Target: Fur family ferric uptake transcriptional regulator, from Phycicoccus: MNPAVGYLTHLADQEGVTPIHNHEPSFWLRARLVDLHSRWNTGRMLTCRHVLTQPGGVFITALWLPEVMVCTSCAVDALRLPAAADLTCDRCSAPDPKTRAVAVDEQGVIVTFGLCPDCYRREMPA
Starting binder, a nanobody numbered, like the target, sequentially along the chain shown: QVQLVESGGGLVQAGGSLRLSCAASGITSSITLMGWYRQAPGKERELVAGIEIGDGGTYYADSVKGRFTISRDNAKNTVYLQMNSLKPEDTAVYYCAALDTAGRPKLYWGQGTQVTVSS

A model of the two together, with the target as the first chain:
Amino acid sequence: MNPAVGYLTHLADQEGVTPIHNHEPSFWLRARLVDLHSRWNTGRMLTCRHVLTQPGGVFITALWLPEVMVCTSCAVDALRLPAAADLTCDRCSAPDPKTRAVAVDEQGVIVTFGLCPDCYRREMPA
Amino acid sequence: QVQLVESGGGLVQAGGSLRLSCAASGITSSITLMGWYRQAPGKERELVAGIEIGDGGTYYADSVKGRFTISRDNAKNTVYLQMNSLKPEDTAVYYCAALDTAGRPKLYWGQGTQVTVSS
């Protein structure tokens, strides 16, 4: 089993973060993931030390904080994940009290973000 | 809500030393990571060193390992970068960064301090 899939299951079961399967990511999500890959490839990230010492590990970042990446052990303390959030949808930028935390696995990096109900439906096909 | 002020930059000859300070002020109890970055003219900003506030774990870019030491004053919200054996290629503006987690996590940057190493 891919270790990142195991961590997504943990987030769903224990932290209420809904996994999104991204076999066919939306145009919006794909564009955001391309930007993240550019940042990762240039090394422009503030990280915990474990990102440097554990190549091939599972790492966490957020669409609303793309400059930071940490390992799963540091995610609770360093990022305080799951963030209580300001309840602002990361897709449409509207404040919405029903905004929910979601996550995708992007090549061993867990990318989390918040979606209001309308945007959630657009990203999470039935 | 977090403000970072760097100091300690200046002109130094190759082989010399400098100590940079980054004082954090405002609501600082939720800062979990701090680090130093640098940017030379015409280049991208690059990581120099980082420190985890909770357990004090440190890490360094390969280009500075063995020469630079990041540390923190336990009694203060101040992080230091001791730079020894300085080389002309260390010339850059040095920036402090801090990750605050009081609400949705946010990265703060200082204004930068210039370090110039003459040959």

Every structure and every binding outcome described here is computed, not measured, so whether any of these designs really binds remains unknown.

### Variant 1: L33I and L107Y

The first variant makes two replacements in the binder, L33I in CDR1 and L107Y in CDR3. It underperforms the starting design in silico, so neither change is kept. L33I swaps one greasy side chain for another of similar size, while L107Y brings in a larger aromatic ring with a hydroxyl group. Neither the starting design nor the variant settles into a clear modelled placement on the target, so there are no contacts to explain the result, and the two effects cannot be separated.

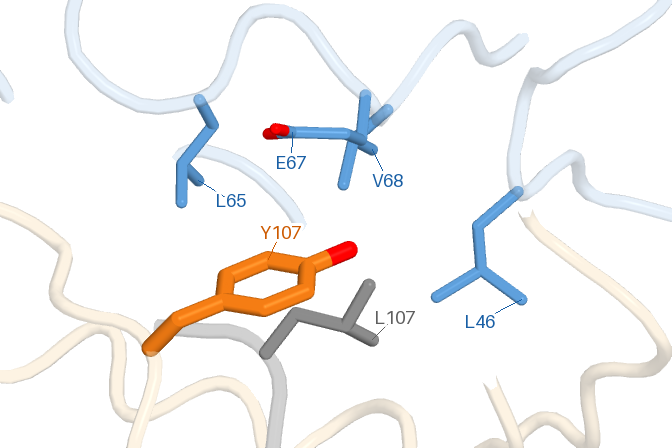
L107Y in close-up, with the old side chain in gray, the new one in orange and target residues L46, L65, E67 and V68 in blue. Only one of the repeated predictions is pictured each time, with dashes for its possible hydrogen bonds; the text counts only contacts that most of the models share.

### Variant 2: T32I and E52D

Here T32I in CDR1 is paired with E52D in CDR2. The pair comes out ahead of the starting design in the prediction, and both replacements carry forward into the working design. The binder now has a clear modelled placement, in which I32 rests against the target's A78. A plausible reason is that isoleucine suits this small nonpolar neighbor better than the more polar threonine. D52 keeps the negative charge on a shorter side chain but shows no lasting contact of its own, so its share of the gain is unclear.

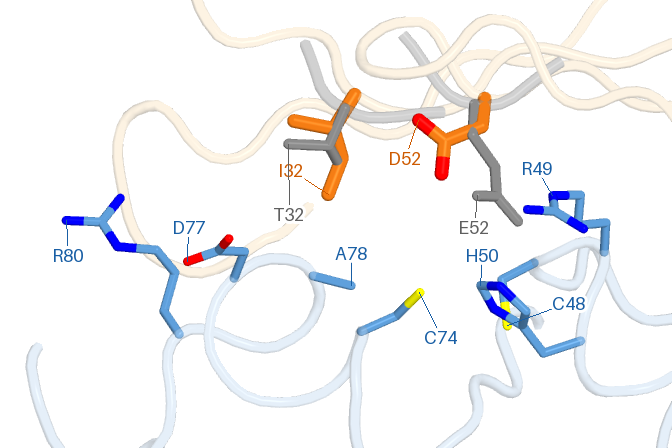
T32I and E52D in close-up, with target residues C48, R49, H50, C74, D77, A78 and R80.

### Variant 3: L33R and G57L

This variant puts a long, charged side chain in CDR1 with L33R and a bulky greasy one in CDR2 with G57L. It is predicted to weaken binding relative to the working design, and both replacements are dropped. Before the change, the binder's L33 packs against the target's L46, and G57 only brushes R49. Afterward neither position has a clear modelled contact. Placing a positive charge where leucine met leucine probably costs something, though G57L may contribute too.

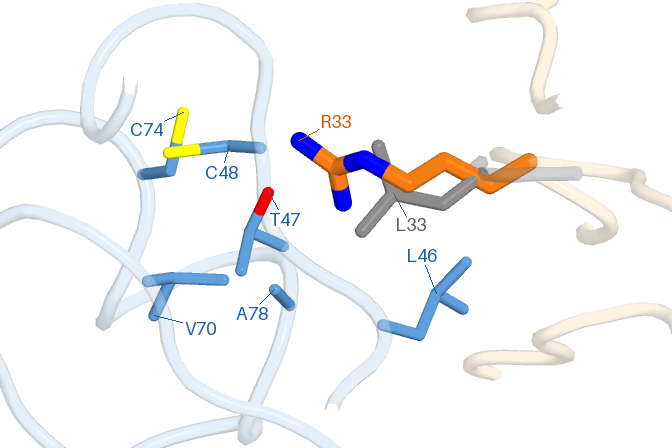
L33R in close-up, with target residues L46, T47, C48, V70, C74 and A78.

### Variant 4: T58A and R104K

T58A trims a CDR2 side chain, and R104K exchanges one positively charged CDR3 residue for another. Predicted affinity increases over the working design, and both replacements are kept. R104 lies against the target's W64 and D86 and forms salt bridges with D86 and D90. K104 holds on to W64 and the D86 salt bridge but gives up D90. T58 merely grazed R49, and A58 has no lasting contact. The binder's Y37 also loses its packing on M45. On paper the interface shrinks, so the contacts do not account for the gain.

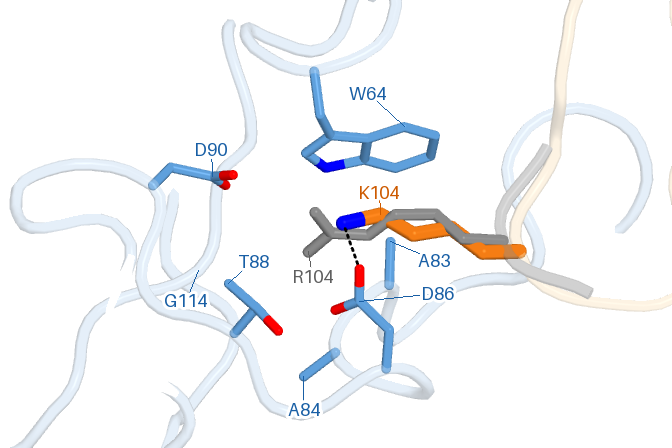
R104K in close-up, with target residues W64, A83, A84, D86, T88, D90 and G114.

### Variant 5: Y59F and K104E

Y59F removes a hydroxyl group in CDR2, while K104E reverses a charge in CDR3. Together they are expected to hurt binding badly compared with the working design, which stays as it was. Y59 packs on the target's T47, R49 and L52 and hydrogen-bonds to T47, both its backbone and its side chain. K104 pairs with D86. The variant has no clear placement. Phenylalanine's side chain cannot hydrogen-bond, and glutamate would likely be repelled by D86; either could matter.

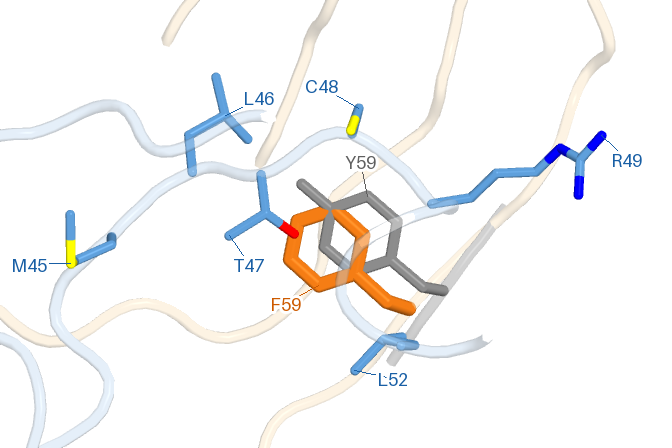
Y59F in close-up, with target residues M45, L46, T47, C48, R49 and L52.

### Variant 6: I32S and L107M

I32S returns a small polar side chain to CDR1, and L107M replaces a branched greasy side chain in CDR3 with a more flexible one. The variant falls far behind the working design in the prediction, and neither replacement is adopted. In the working design, the binder's I32 sits against the target's A78 and L107 against E67; both contacts vanish along with the clear placement. Losing nonpolar surface beside A78 is a likely cost of I32S, but L107M may share the blame.

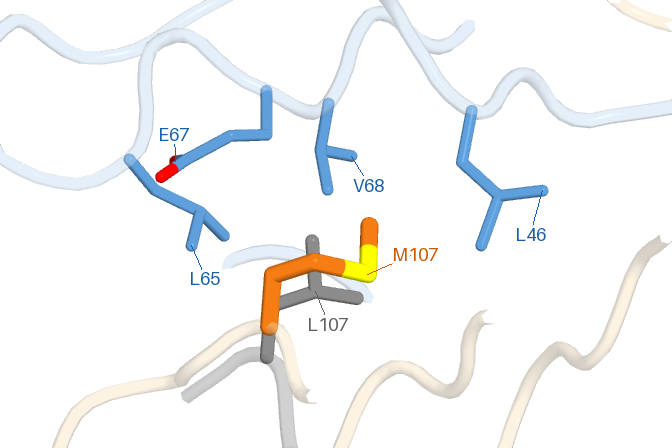
L107M in close-up, with target residues L46, L65, E67 and V68.

### Variant 7: Y59F and P105L

Y59F appears again, now alongside P105L in CDR3. In silico this variant underperforms the working design by a wide margin, and both replacements are set aside. The binder's P105 touches four target residues, W64, A78, L79 and R80, while Y59 supplies its packing and hydrogen bonds around T47. No clear placement survives. Leucine is still greasy, so polarity alone would not explain a problem at 105; proline's rigidity may matter there. The loss of Y59's hydroxyl is an equally reasonable suspect.

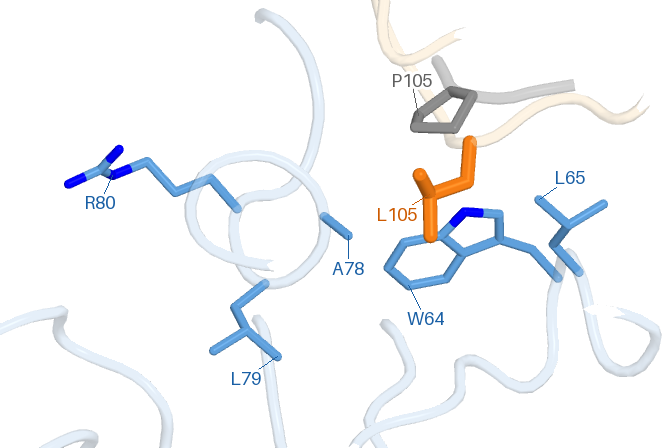
P105L in close-up, with target residues W64, L65, A78, L79 and R80.

### Variant 8: L107Y

L107Y is now made alone, on the working design. Predicted affinity decreases sharply, and L107 stays. Because nothing else changes, this loss belongs to the tyrosine. L107 packs on the target's E67 in the working design, whereas Y107 comes with no clear placement at all. The larger, more polar side chain may simply fit poorly in the space leucine fills, although one modest contact with E67 hardly explains so large a drop.

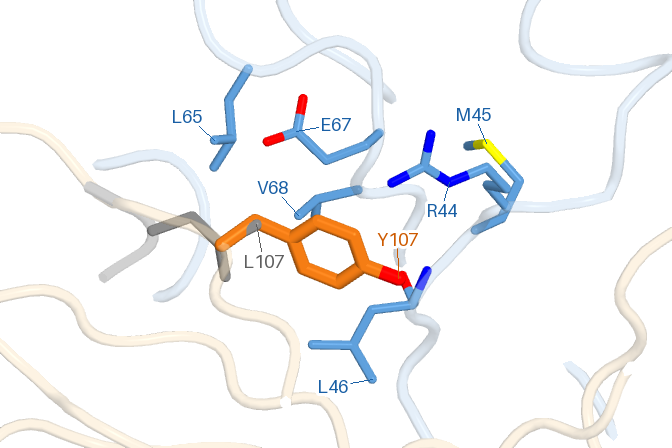
L107Y in close-up on the working design, with target residues R44, M45, L46, L65, E67 and V68.

### Variant 9: G35S and K104Y

G35S adds a small polar side chain at the end of CDR1, and K104Y trades a charged CDR3 residue for an aromatic one. The variant is predicted to weaken binding greatly against the working design, so neither replacement goes forward. G35 only skims the target's L46, while K104 packs on W64 and D86 and forms a salt bridge with D86. Tyrosine could in principle stack near W64, but it has no positive charge to offer D86, which is a probable part of the loss. What G35S contributes remains open.

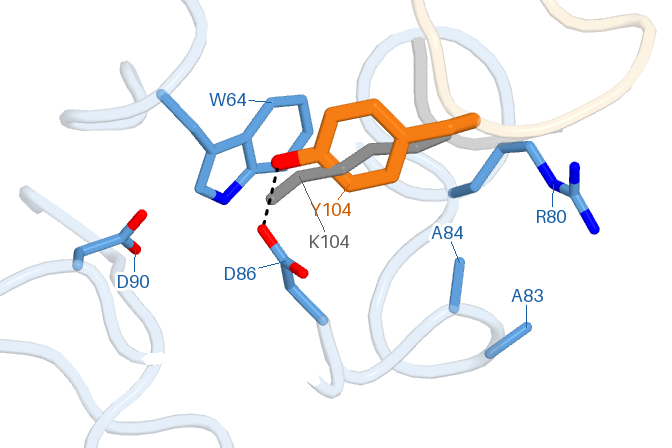
K104Y in close-up, with target residues W64, R80, A83, A84, D86 and D90.

### Variant 10: Y59Q

Y59Q, a single replacement in CDR2, puts an amide in place of a phenol. It outperforms the working design in silico and is carried forward. Y59 hydrogen-bonds to T47's backbone and side chain and packs on T47, R49 and L52. Q59 keeps both T47 bonds and the L52 contact, adds a bond to the backbone of M45, and gives up packing on T47 and R49. Elsewhere, the binder's L47 gains packing on the target's R44, while Y37 loses a bond to the backbone of L46. The likely inference is that hydrogen bonding counts for more here than the aromatic ring.

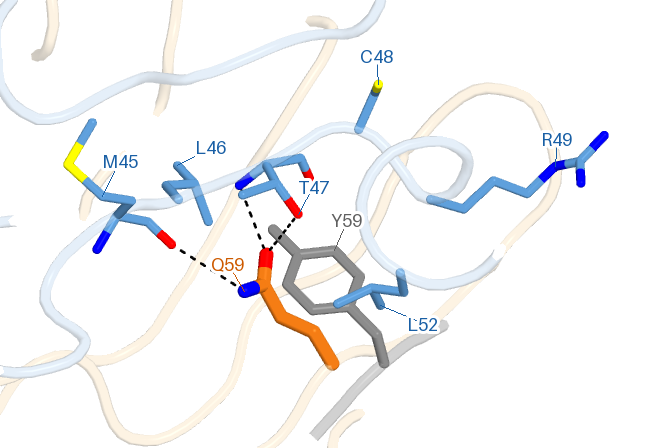
Y59Q in close-up, with target residues M45, L46, T47, C48, R49 and L52.

### Variant 11: T101F and P105R

Both replacements here enlarge CDR3 side chains: T101F adds an aromatic ring and P105R a long positive charge. The result is far behind the working design in the prediction, and both are rejected. T101 rests on the target's A78 and makes a backbone hydrogen bond to R80; F101 packs on D77 instead. R105 keeps W64, adds D86 and forms a salt bridge with D90, but loses A78, L79 and R80. Meanwhile K104 loses its contacts with W64 and D86, including its salt bridge. L107 gains V68. One new salt bridge apparently does not pay for this rearrangement.

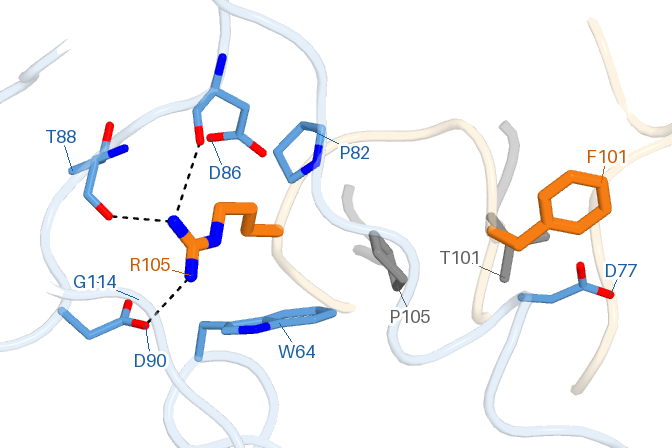
P105R and T101F in close-up, the old binder laid onto the new pose, with target residues W64, D77, P82, D86, T88, D90 and G114.

### Variant 12: L99A and G103P

L99A cuts a CDR3 side chain down to a stub, and G103P stiffens the same loop. This combination is expected to hurt binding severely relative to the working design, which is left unchanged. The binder's L99 packs on the target's L65 and V68, but A99 does no more than brush V68. P103 gains a backbone hydrogen bond to R80, while K104 loses W64 and P105 loses A78. Lost greasy contact at 99 is a sensible explanation, though the stiffer loop could also be responsible.

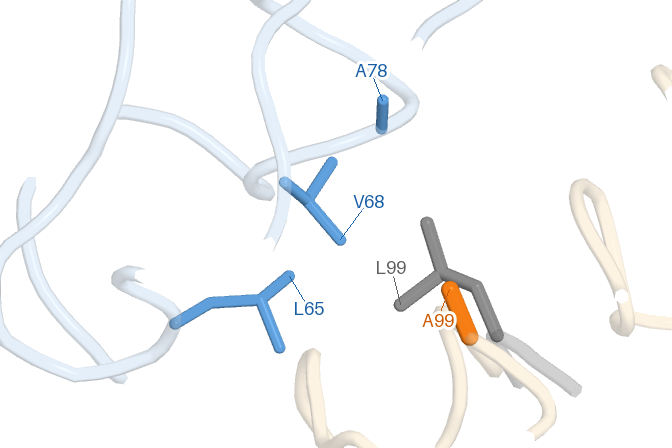
L99A in close-up, with target residues L65, V68 and A78.

### Variant 13: I51F and A102T

I51F enlarges a greasy CDR2 side chain, and A102T adds a hydroxyl group in CDR3. The pair is expected to help compared with the working design, and both replacements are retained. The direct changes are small: F51 now grazes the target's L46, and T102 still only brushes R80, as A102 did. Nearby, D52 gains packing on C48, while D55 loses its salt bridge with R49. These mixed shifts do not clearly explain the improvement, nor do they show which replacement provides it.

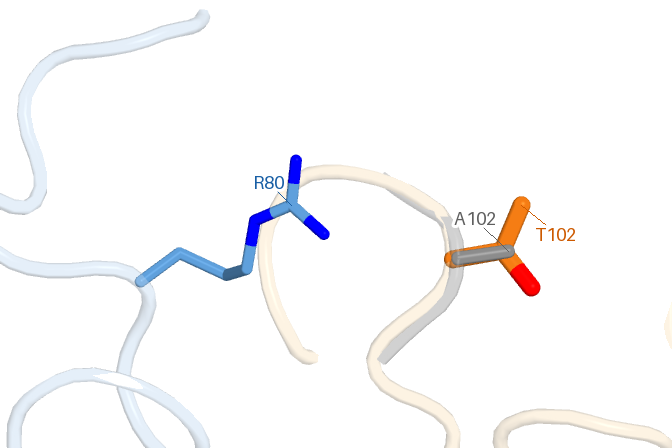
A102T in close-up, with target residue R80.

### Variant 14: Q59D and K104R

Q59D exchanges CDR2's amide for an acid, and K104R brings arginine back to CDR3. Against the working design, the prediction shows a large loss, and neither change is kept. D59 retains packing on the target's L52 but loses every hydrogen bond Q59 made to M45 and T47. R104, by contrast, keeps W64 and D86, regains the salt bridge with D90 and adds a bond to the backbone of A83. Since contacts at 104 grow, the missing bonds at 59 look like the better explanation, without proving it.

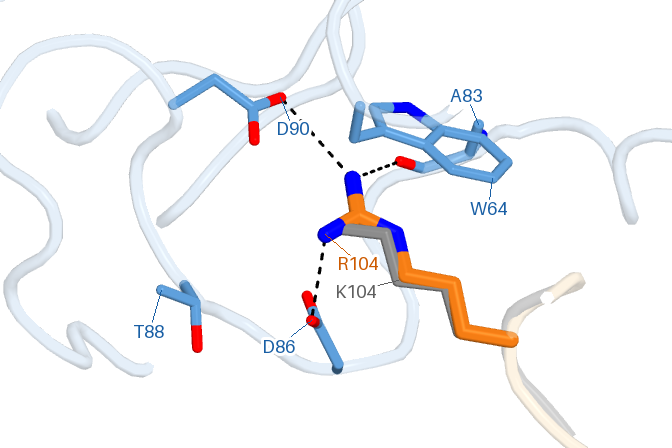
K104R in close-up, with target residues W64, A83, D86, T88 and D90.

### Variant 15: Q59D and G103Q

Q59D returns, this time with G103Q in CDR3. Predicted affinity again decreases by a large amount from the working design, and both replacements are discarded. The binder's D59 shows the same pattern as before, with L52 kept and the bonds to M45 and T47 gone. Q103 gains a backbone hydrogen bond to the target's R80, where G103 had only a light touch. That extra bond evidently does not rescue the variant, and the lost bonds at 59 remain the likelier cause.

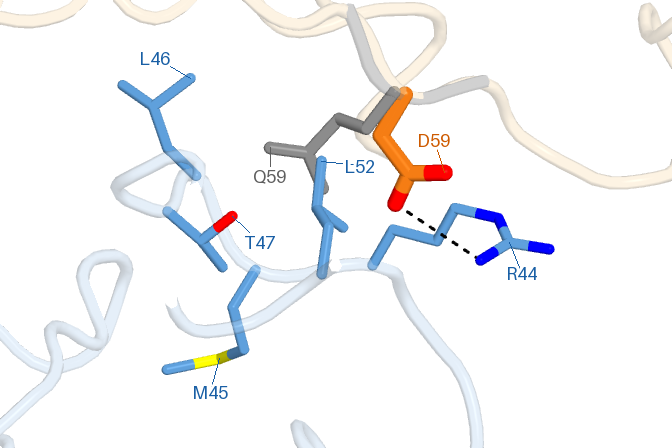
Q59D in close-up, with target residues R44, M45, L46, T47 and L52.

### Variant 16: T102A and L107Y

T102A undoes an earlier CDR3 replacement, and L107Y is tried once more. The variant comes out far behind the working design in the prediction, so T102 and L107 both stay. T102 only skims the target's R80, while L107 packs on E67; with both changed, no clear placement remains. L107Y alone already causes a large predicted loss in an earlier background, so it may be enough to account for this one. The variant therefore says little about T102A.

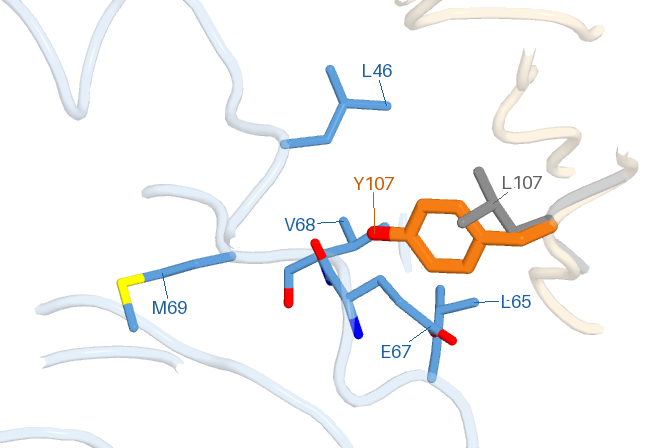
L107Y in close-up, the variant laid onto the earlier design's pose, with target residues L46, L65, E67, V68 and M69.

### The final design

The best design overall is the one reached with I51F and A102T. It carries T32I, I51F, E52D, T58A, Y59Q, A102T and R104K, and it is predicted to bind far better than the starting design, with a clear modelled interface.

Final binder: QVQLVESGGGLVQAGGSLRLSCAASGITSSIILMGWYRQAPGKERELVAGFDIGDGGAQYADSVKGRFTISRDNAKNTVYLQMNSLKPEDTAVYYCAALDTTGKPKLYWGQGTQVTVSS

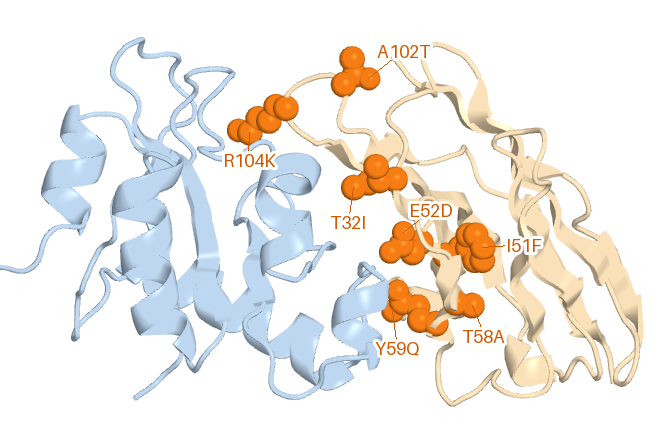
The whole final complex, with the target in pale blue, the binder in pale orange and the side chains that differ from the start as orange spheres.

### What this target wants from a binder

The predictions favor a greasy CDR3 anchored by a positive charge. On the binder, L99 covers the target's L65 and V68, P105 spans W64, A78, L79 and R80, and L107 meets E67. The evidence is firmest at 107, where tyrosine alone is predicted to be very costly; methionine also fails, but only in company. Changes at 99 and 105 were likewise tested only in pairs, so keeping leucine and proline there is the cautious choice.

Position 104 favors lysine or arginine facing D86. Glutamate and tyrosine both appear in variants with large predicted losses, and more salt bridges do not guarantee a better result. T101 is worth keeping small, for its contact with A78 and its backbone bond to R80.

In CDR2, position 59 wants a side chain that can hydrogen-bond around M45 and T47. Glutamine is predicted to beat tyrosine; phenylalanine and aspartate should be avoided, though both were tested only alongside other changes. In CDR1, the predictions favor isoleucine at 32 beside A78 and leucine at 33 against L46 and T47, and give no support for serine at 32 or arginine at 33.

The rest is less certain. D52 packs on C48 and R49 and bonds to R49's backbone in the final model, but the benefits of E52D, T58A, I51F and A102T were never isolated.